Biochemist: Which surface of the target does this antibody Fv cover? The target is a DUF4250 domain-containing protein from Eubacteriales, possibly just one domain of it.

Target: MIQRRFIMYQNIPNDPVMLLSFVNTQLRDYFTTLDLFCENFNVDRSELEEKLKSIDYEYNAATNQFV

Starting design: VH: QVQLQESGPGLVKPSETLSLTCTVSGGSSDIRGLIWGWIRQPPGKGLEWIGSIQYPIGTVYNPSLKSRVTISVDTSKNQFSLKMNSMTAADTAVYYCARIQQYQEGWGSDNVSLMFAYWGQGTLVTVSS VL: QSALTQPPSVSGAPGQRVAISCTGSSALIGAGNYVHWYQQLPRTAPKLLIYGNTKRASGVPDRFSGSQSGTSASLVITGLQPEDEADYFCQSFDQSTDLSVFGTGTKVTVL

Computed backbone of the complex, before any changes:
């Protein structure tokens, strides 16, 4: 059984609620900043923030989470 | 903008171990969490992927080289390294380090790829016969 | 183990169109697999040229285009310029094995 080691190449959800859960999990477990997450996934940070703002979540750098 | 620079000896004796280091500088990139790779190119030949690392998550090696290759990270120096044992003349090549990025087409894509987004200048390693 | 096969060389006169093929197994090219292309100018490191089958990297002129159909991908250069004389490599990532695979490479000669 091959164990996958590059968990970071998982699909990024389109639905904002699912996206929130995915991003916060990745920030908790693997990425110390939002910029590192965006760089690894080749994602525009402004676009990500706009999608989560649409459900009233904003990035808090002190906790490294969208709250 | 991130910059990558390979360093190490340009000449290695047969049967000995190659040790190369890639120093990551520029921008605000932390080496942790990102994906880094080593690629080589024998003179006049094509590109061969050696292996990739995503610290601290894991490492993947080319199966043809796996038995003699180790890739590691030194986060305090913002560096990652390649060790290759039992060098022979066939291992003479330009060695490149690279930063790898994930690709998927848009949000919610079912499929993901990896691409070599930024490359170092390369360093020639000659194995003397 | 898996291979991506390219023609060893192609050539064209300035202003002409050249095409470079990249063929492989369905694990490397096909539904859900993306092909990336690199340009390597003489005595320099490769640089990312095309990614995700069709997207141009920053600063790449629109005379470069990529496509994918079946188990084949293609890089096309229109309006061929002398500075396009280089080696071109395709590359894919096999999600089932986590292996990265480069094509055999194609030398483009401008006549």
């Amino acid at each position: 059984m091959i164990q996958r080691r590059f968990i970071m190449y998982q699909n990024i959800p389109n639905d904002p609620v699912m996206l929130l859960s995915f991003v916060n999990t990745q920030l908790r477990d693997y990425f110390t900043t939002l910029d590192l997450f965006c760089e690894n996934f080749n994602v525009d940070r402004s676009e990500l923030e706009e999608k989560l703002k649409s459900i009233d979540y904003e990035y808090n750098a002190a906790t490294n989470q969208f709250v | 903008q991130v910059q990558l620079q390979e360093s190490g000896p340009g000449l290695v004796k047969p049967s000995e171990t190659l040790s190369l280091t890639c120093t990551v500088s520029g921008g605000s990139s932390d080496i942790r969490g990102l994906i880094w790779g080593w690629i080589r190119q024998p003179p006049g030949k094509g590109l061969e992927w050696i292996g990739s690392i995503q610290y601290p998550i894991g490492t993947v090696y080319n199966p043809s080289l796996k038995s003699r290759v180790t890739i590691s990270v030194d986060t305090s120096k913002n560096q990652f390294s390649l060790k290759m044992n039992s060098m022979t003349a066939a291992d003479t090549a330009v060695y490149y380090c690279a930063r790898i990025q994930q690709y998927q087409e848009g949000w919610g894509s079912d499929n993901v790829s990896l691409m070599f987004a930024y490359w170092g200048q390369g360093t020639l390693v000659t194995v003397s016969s | 183990q898996s291979a991506l096969t390219q023609p060893p060389s192609v050539s064209g006169a300035p202003g002409q169109r050249v095409a470079i093929s990249c063929t492989g197994s369905s694990a490397l090219i096909g539904a859900g697999n993306y092909v990336h292309w690199y340009q390597q100018l003489p005595r320099t490191a490769p640089k990312l040229l095309i990614y995700g089958n069709t997207k141009r990297a920053s600063g790449v002129p629109d005379r470069f285009s990529g496509s994918q159909s079946g188990t084949s991908a293609s890089l096309v250069i229109t309006g061929l310029q002398p500075e396009d004389e280089a080696d071109y490599f395709c590359q894919s990532f096999d999600q089932s094995t986590d292996l990265s695979v480069f094509g055999t490479g194609t030398k483009v000669t401008v006549l």

Structural biologist: It covers the loop from F6 to N14, the stretch from L36 to V43, and nearby helical residues including L19 and L48. All structures and binding changes here are computed, not measured. Numbering is sequential along each chain. Binder residues carry HC or LC, for heavy or light chain, and unmarked residues are the target's.

Biochemist: Would HC V60F bind less well than the starting design?

Structural biologist: No, it is predicted to bind about as well. In CDR-H2, the valine rests against F6, whereas the phenylalanine only grazes R5. The extra bulk finds little to pack against, and the starting design stays.

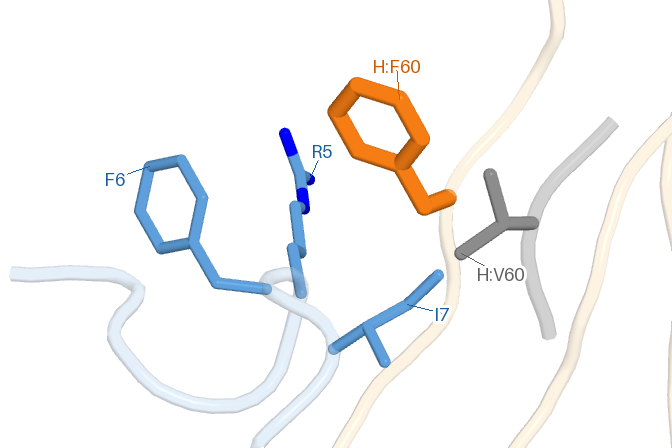
HC V60F near target R5, F6 and I7, with the old side chain gray, the new one orange and target residues blue. The close-ups each come from a single predicted structure, whose polar contacts are dashed; only those that persist from model to model count as bonds in the text.

Biochemist: Is HC R99K a stronger binder or a weaker one?

Structural biologist: Neither, in the prediction, so it is not kept. The CDR-H3 arginine forms a salt bridge with E39, while the shorter lysine just brushes N40. That bridge appears dispensable here.

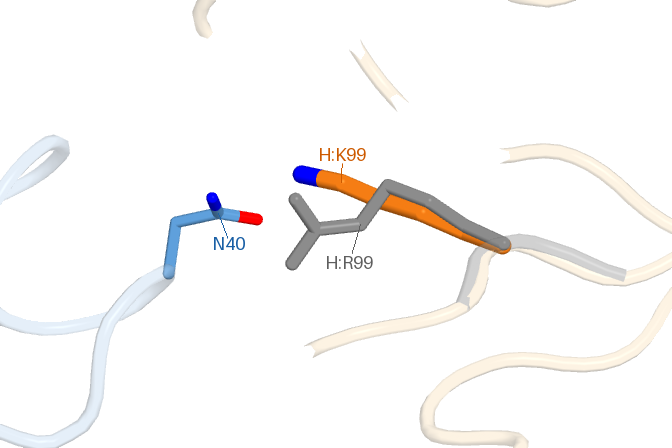
HC R99K near target N40, with the old binder laid onto the new pose.

Biochemist: Is HC W107F bad news for binding?

Structural biologist: No, it is predicted to be good news, and becomes the best design so far. This CDR-H3 residue sits among I12, N14, L19, V43, E47, L48 and K51. Phenylalanine keeps all those neighbors while giving up tryptophan's hydrogen bond to E47. The smaller, nonpolar ring may fit this largely hydrophobic pocket more comfortably.

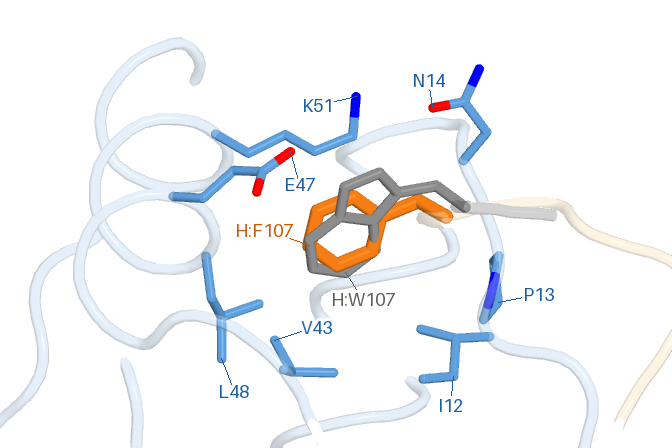
HC W107F among target I12, N14, V43, E47, L48 and K51.

Biochemist: How do you rate HC I35Y/LC Q95E?

Structural biologist: Most likely neutral for predicted binding, so neither is kept. In CDR-H1, the isoleucine hardly reaches N40, while tyrosine packs against I7 and N40 and hydrogen-bonds to the M8 backbone. LC position 95 in CDR-L3 skims R5 and Y9 either way. Lost packing on F6 and E39 elsewhere may offset the gains.

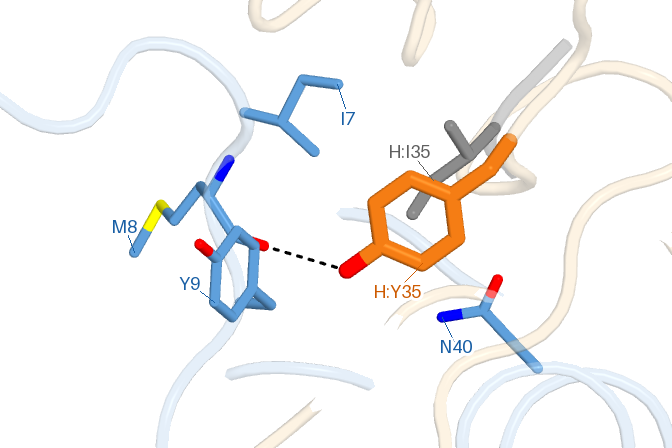
HC I35Y beside target I7, M8, Y9 and N40.

Biochemist: How does LC D98Q compare with the best design so far?

Structural biologist: It probably outperforms it, by the prediction, and is carried forward. The CDR-L3 aspartate lies against R5 and bonds to the F6 backbone. Glutamine instead bonds to the M8 backbone and packs on Y9, which HC I35 now contacts too. A longer, neutral side chain that can both donate and accept hydrogen bonds may suit this loop better.

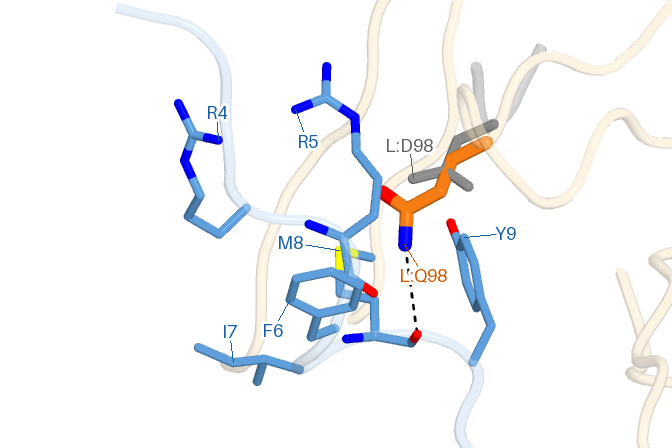
LC D98Q along the target loop from R4 to Y9.

Biochemist: What happens to binding with HC D30S?

Structural biologist: Predicted binding improves, and the serine is kept. The CDR-H1 aspartate hydrogen-bonds to T32, while serine makes only glancing contact with L36. Contacts don't explain the gain, though shedding a negative charge near an acidic stretch of the target could help.

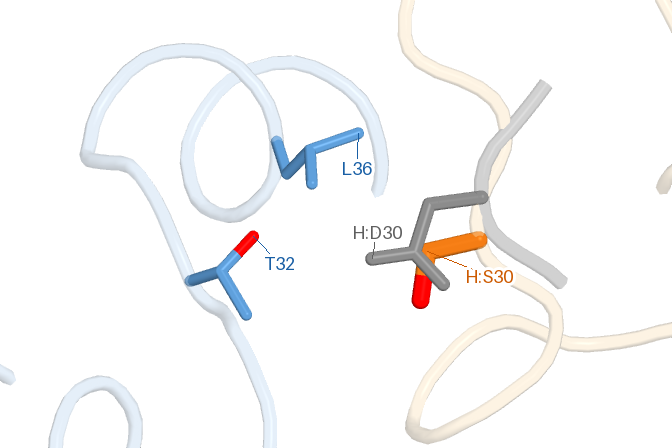
HC D30S near target T32 and L36.

Biochemist: Would HC R99S/M115Y bind less well than the best design so far?

Structural biologist: Yes, far less well in the prediction, so both are dropped. Serine loses the E39 salt bridge and makes no lasting contact. Further along CDR-H3, tyrosine replaces methionine's packing on N42 with a hydrogen bond. Contacts with Y9, D29 and Y30 also disappear. Lysine has already lost that bridge harmlessly, so serine's small size or tyrosine's bulk may matter more, but I cannot separate them.

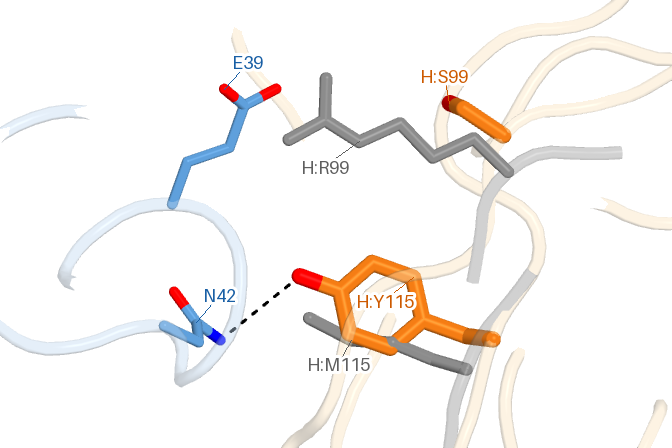
HC R99S/M115Y with target E39 and N42.

Biochemist: Is LC F93Y stronger or weaker?

Structural biologist: A weaker binder is predicted, so phenylalanine stays. Both rings pack against Y9 from CDR-L3, but with tyrosine, LC Q98 loses its own packing there. The added hydroxyl gains no hydrogen bond to the target and may crowd the site.

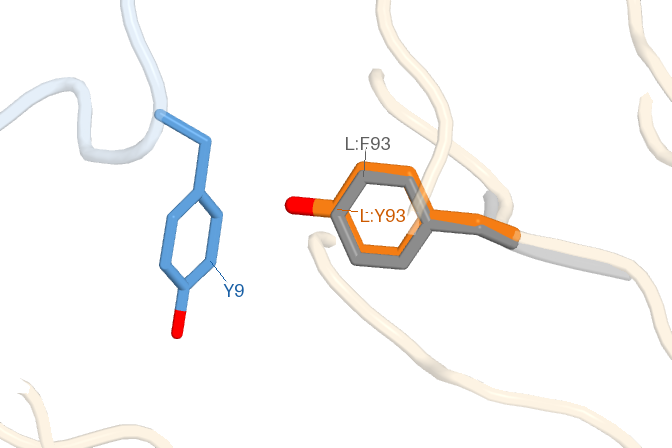
LC F93Y against target Y9.

Biochemist: Is HC Y103E/G108V/V112L bad news?

Structural biologist: Yes, predicted binding falls, and all three CDR-H3 mutations are discarded. Glutamate bonds to N42, which the tyrosine only brushes, and leucine adds Q10 to the valine's contacts with Y9 and N11. However, replacing HC G108 removes a backbone-to-backbone hydrogen bond with I12, leaving only slight contact with N14. Glycine may permit a conformation that valine resists, although its role is not isolated.

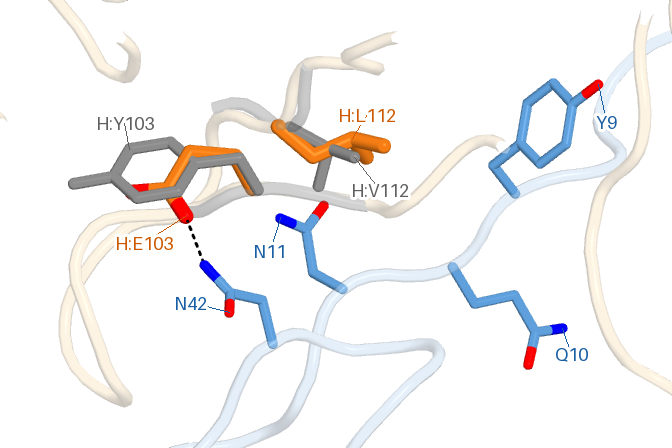
HC Y103E/V112L with target Y9, Q10, N11 and N42.

Biochemist: How do you rate HC V60F/Q101N?

Structural biologist: Harmful to predicted binding, so the pair is set aside. HC position 60 now contacts M8 as either residue. In CDR-H3, asparagine keeps glutamine's bond to the E39 backbone but shifts its packing from E39 to N40. Elsewhere, M8 gains packing while Y9 loses it from HC I35 and HC L114, perhaps a poor trade.

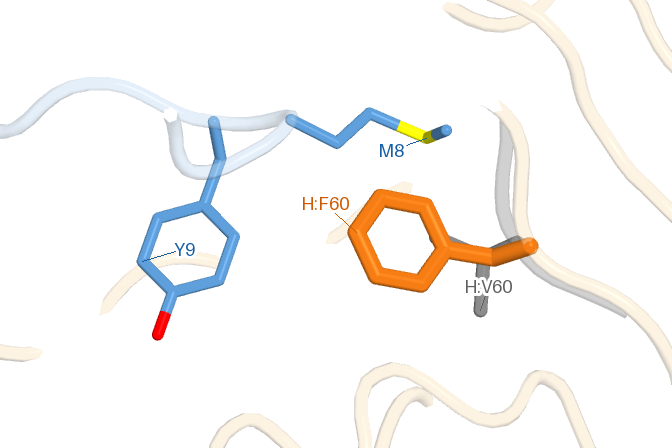
HC V60F beside target M8 and Y9.

Biochemist: How does HC N111E compare with the best design so far?

Structural biologist: It probably matches it in predicted binding and is not adopted. Both side chains at this CDR-H3 position scarcely reach N11, so the new charge seems to have little to act on.

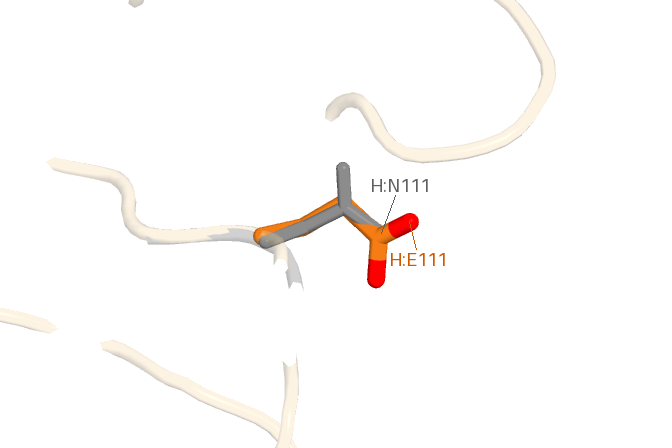
HC N111E, with no target residue close enough to be drawn.

Biochemist: What happens with HC G33P/F107Y?

Structural biologist: Predicted binding deteriorates sharply, and neither is retained. In CDR-H1, proline packs on Y30 and F31, which glycine only skims, but its neighbors lose contacts with Y9, D29 and F31. Tyrosine stays at the pocket yet loses phenylalanine's packing on V43 and L48. A stiffened loop, a hydroxyl in hydrophobic surroundings, or both could be responsible.

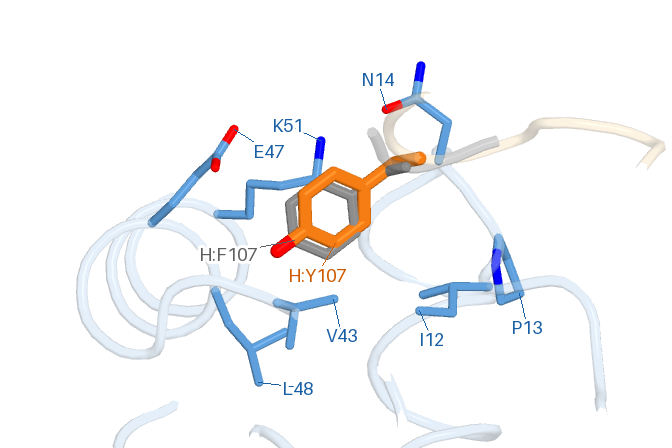
HC F107Y among target I12, N14, V43, E47, L48 and K51.

Biochemist: Would HC P56W/HC Q101N/LC L99E bind less well than the best design so far?

Structural biologist: No, it is predicted to bind better, and all three go forward. Tryptophan in CDR-H2 gives up proline's packing on Y30 without finding a stable partner. Asparagine again holds the E39 backbone and packs on N40, while LC position 99 in CDR-L3 stays clear of the target either way. Meanwhile, HC S29 settles against F31, and HC S30 packs on Y30 and pairs with its backbone. That repositioning may explain the gain, but no single mutation can be credited.

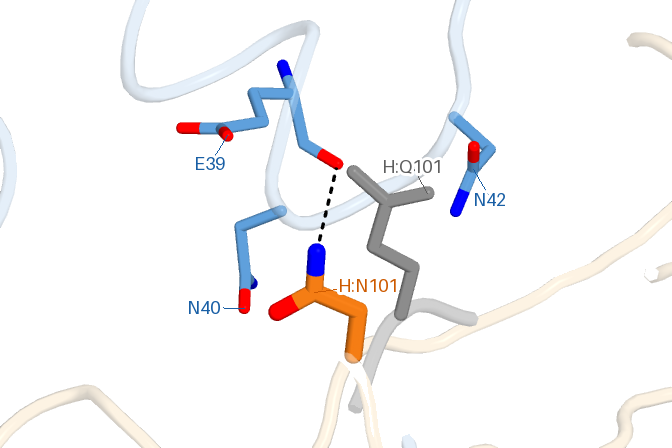
HC Q101N beside target E39, N40 and N42.

Biochemist: Is HC V60F/R99K stronger or weaker on that background?

Structural biologist: Stronger, in the prediction, making it the best design so far. Phenylalanine spans F6 and M8, where valine reaches only M8, and lysine trades the E39 salt bridge for a hydrogen bond to N40. HC W56 also gains a bond to Y30. Each mutation alone is neutral in the starting design, so the benefit seems to depend on their pairing or on the intervening changes.

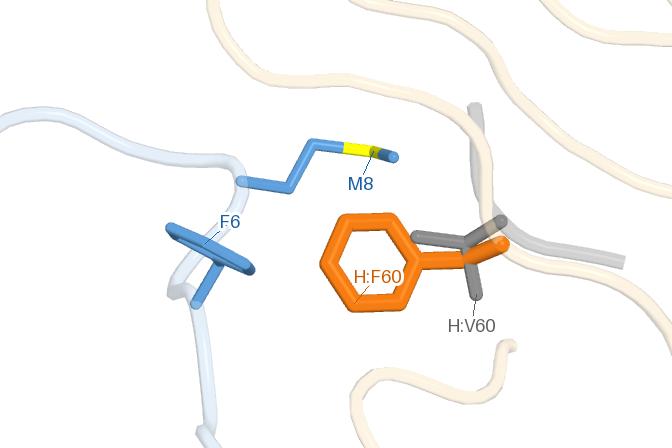
HC V60F against target F6 and M8.

Biochemist: Is HC G27N/F107S/G108D bad news?

Structural biologist: Yes, predicted binding is far worse, and none is kept. Beforehand, HC G27 in CDR-H1 grazes L36, HC F107 fills the pocket and HC G108 pairs with the I12 backbone. The new complex is too uncertain for its contacts to be read. Losing the ring and its neighboring glycine together is a plausible cause.

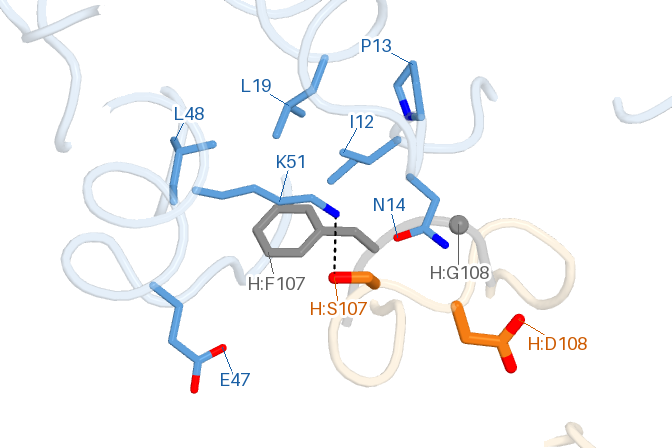
HC F107S/G108D near target I12, N14, L19, E47, L48 and K51.

Biochemist: How do you rate HC V112I?

Structural biologist: Most likely neutral for predicted binding, so valine remains. Isoleucine keeps the packing on Y9 and extends to N11. There seems to be room for the extra carbon, but little reward.

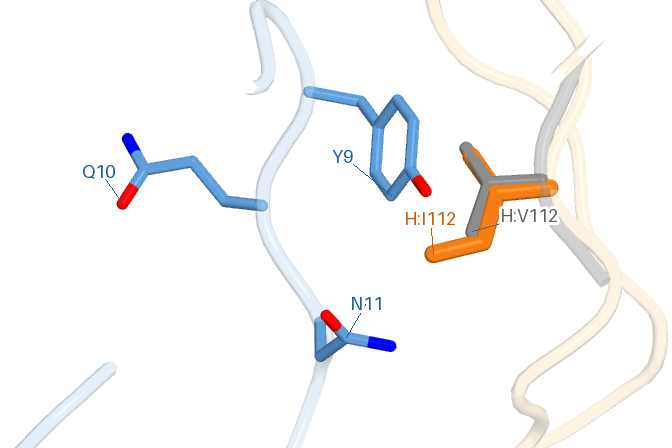
HC V112I beside target Y9, Q10 and N11.

Biochemist: Which design is best overall?

Structural biologist: The one with HC D30S/P56W/V60F/R99K/Q101N/W107F and LC D98Q/L99E. It is predicted to bind far better than the start, with a confidently modelled interface.

Final design: VH: QVQLQESGPGLVKPSETLSLTCTVSGGSSSIRGLIWGWIRQPPGKGLEWIGSIQYWIGTFYNPSLKSRVTISVDTSKNQFSLKMNSMTAADTAVYYCAKINQYQEGFGSDNVSLMFAYWGQGTLVTVSS VL: QSALTQPPSVSGAPGQRVAISCTGSSALIGAGNYVHWYQQLPRTAPKLLIYGNTKRASGVPDRFSGSQSGTSASLVITGLQPEDEADYFCQSFDQSTQESVFGTGTKVTVL

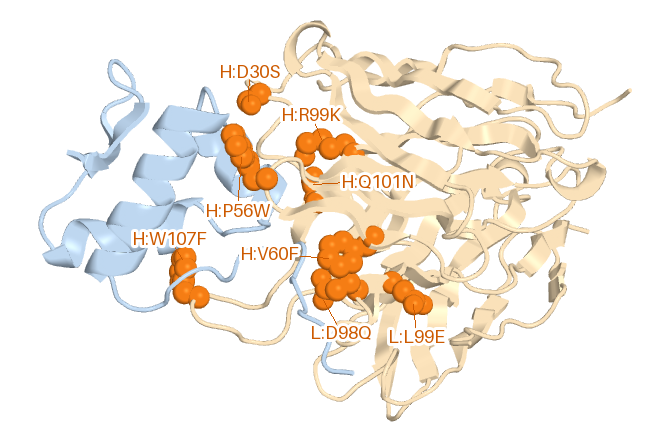
The whole final complex, with the target pale blue, the binder pale orange and side chains that differ from the start as orange spheres.

Biochemist: What does this target want from a binder?

Structural biologist: The predictions favor phenylalanine at HC 107, in the pocket lined by I12, L19, V43 and L48, followed by glycine at HC 108 to pair with the I12 backbone. Along F6 to Y9, they favor hydrophobic packing from HC I57, HC V112 and LC F93, with glutamine at LC 98 bonding to the backbone. Around E39 to N42, polar residues such as HC N101 and HC Q102 supply hydrogen bonds, and serine suits HC 30 beside Y30. HC F60 and HC K99 help together in the later background.

The predictions argue against adding a hydroxyl to LC F93. They also disfavor combinations that put tyrosine or serine at HC 107, replace HC G108, or pair HC R99S with HC M115Y, though individual blame there is uncertain. Extra contacts alone do not reliably improve predicted binding.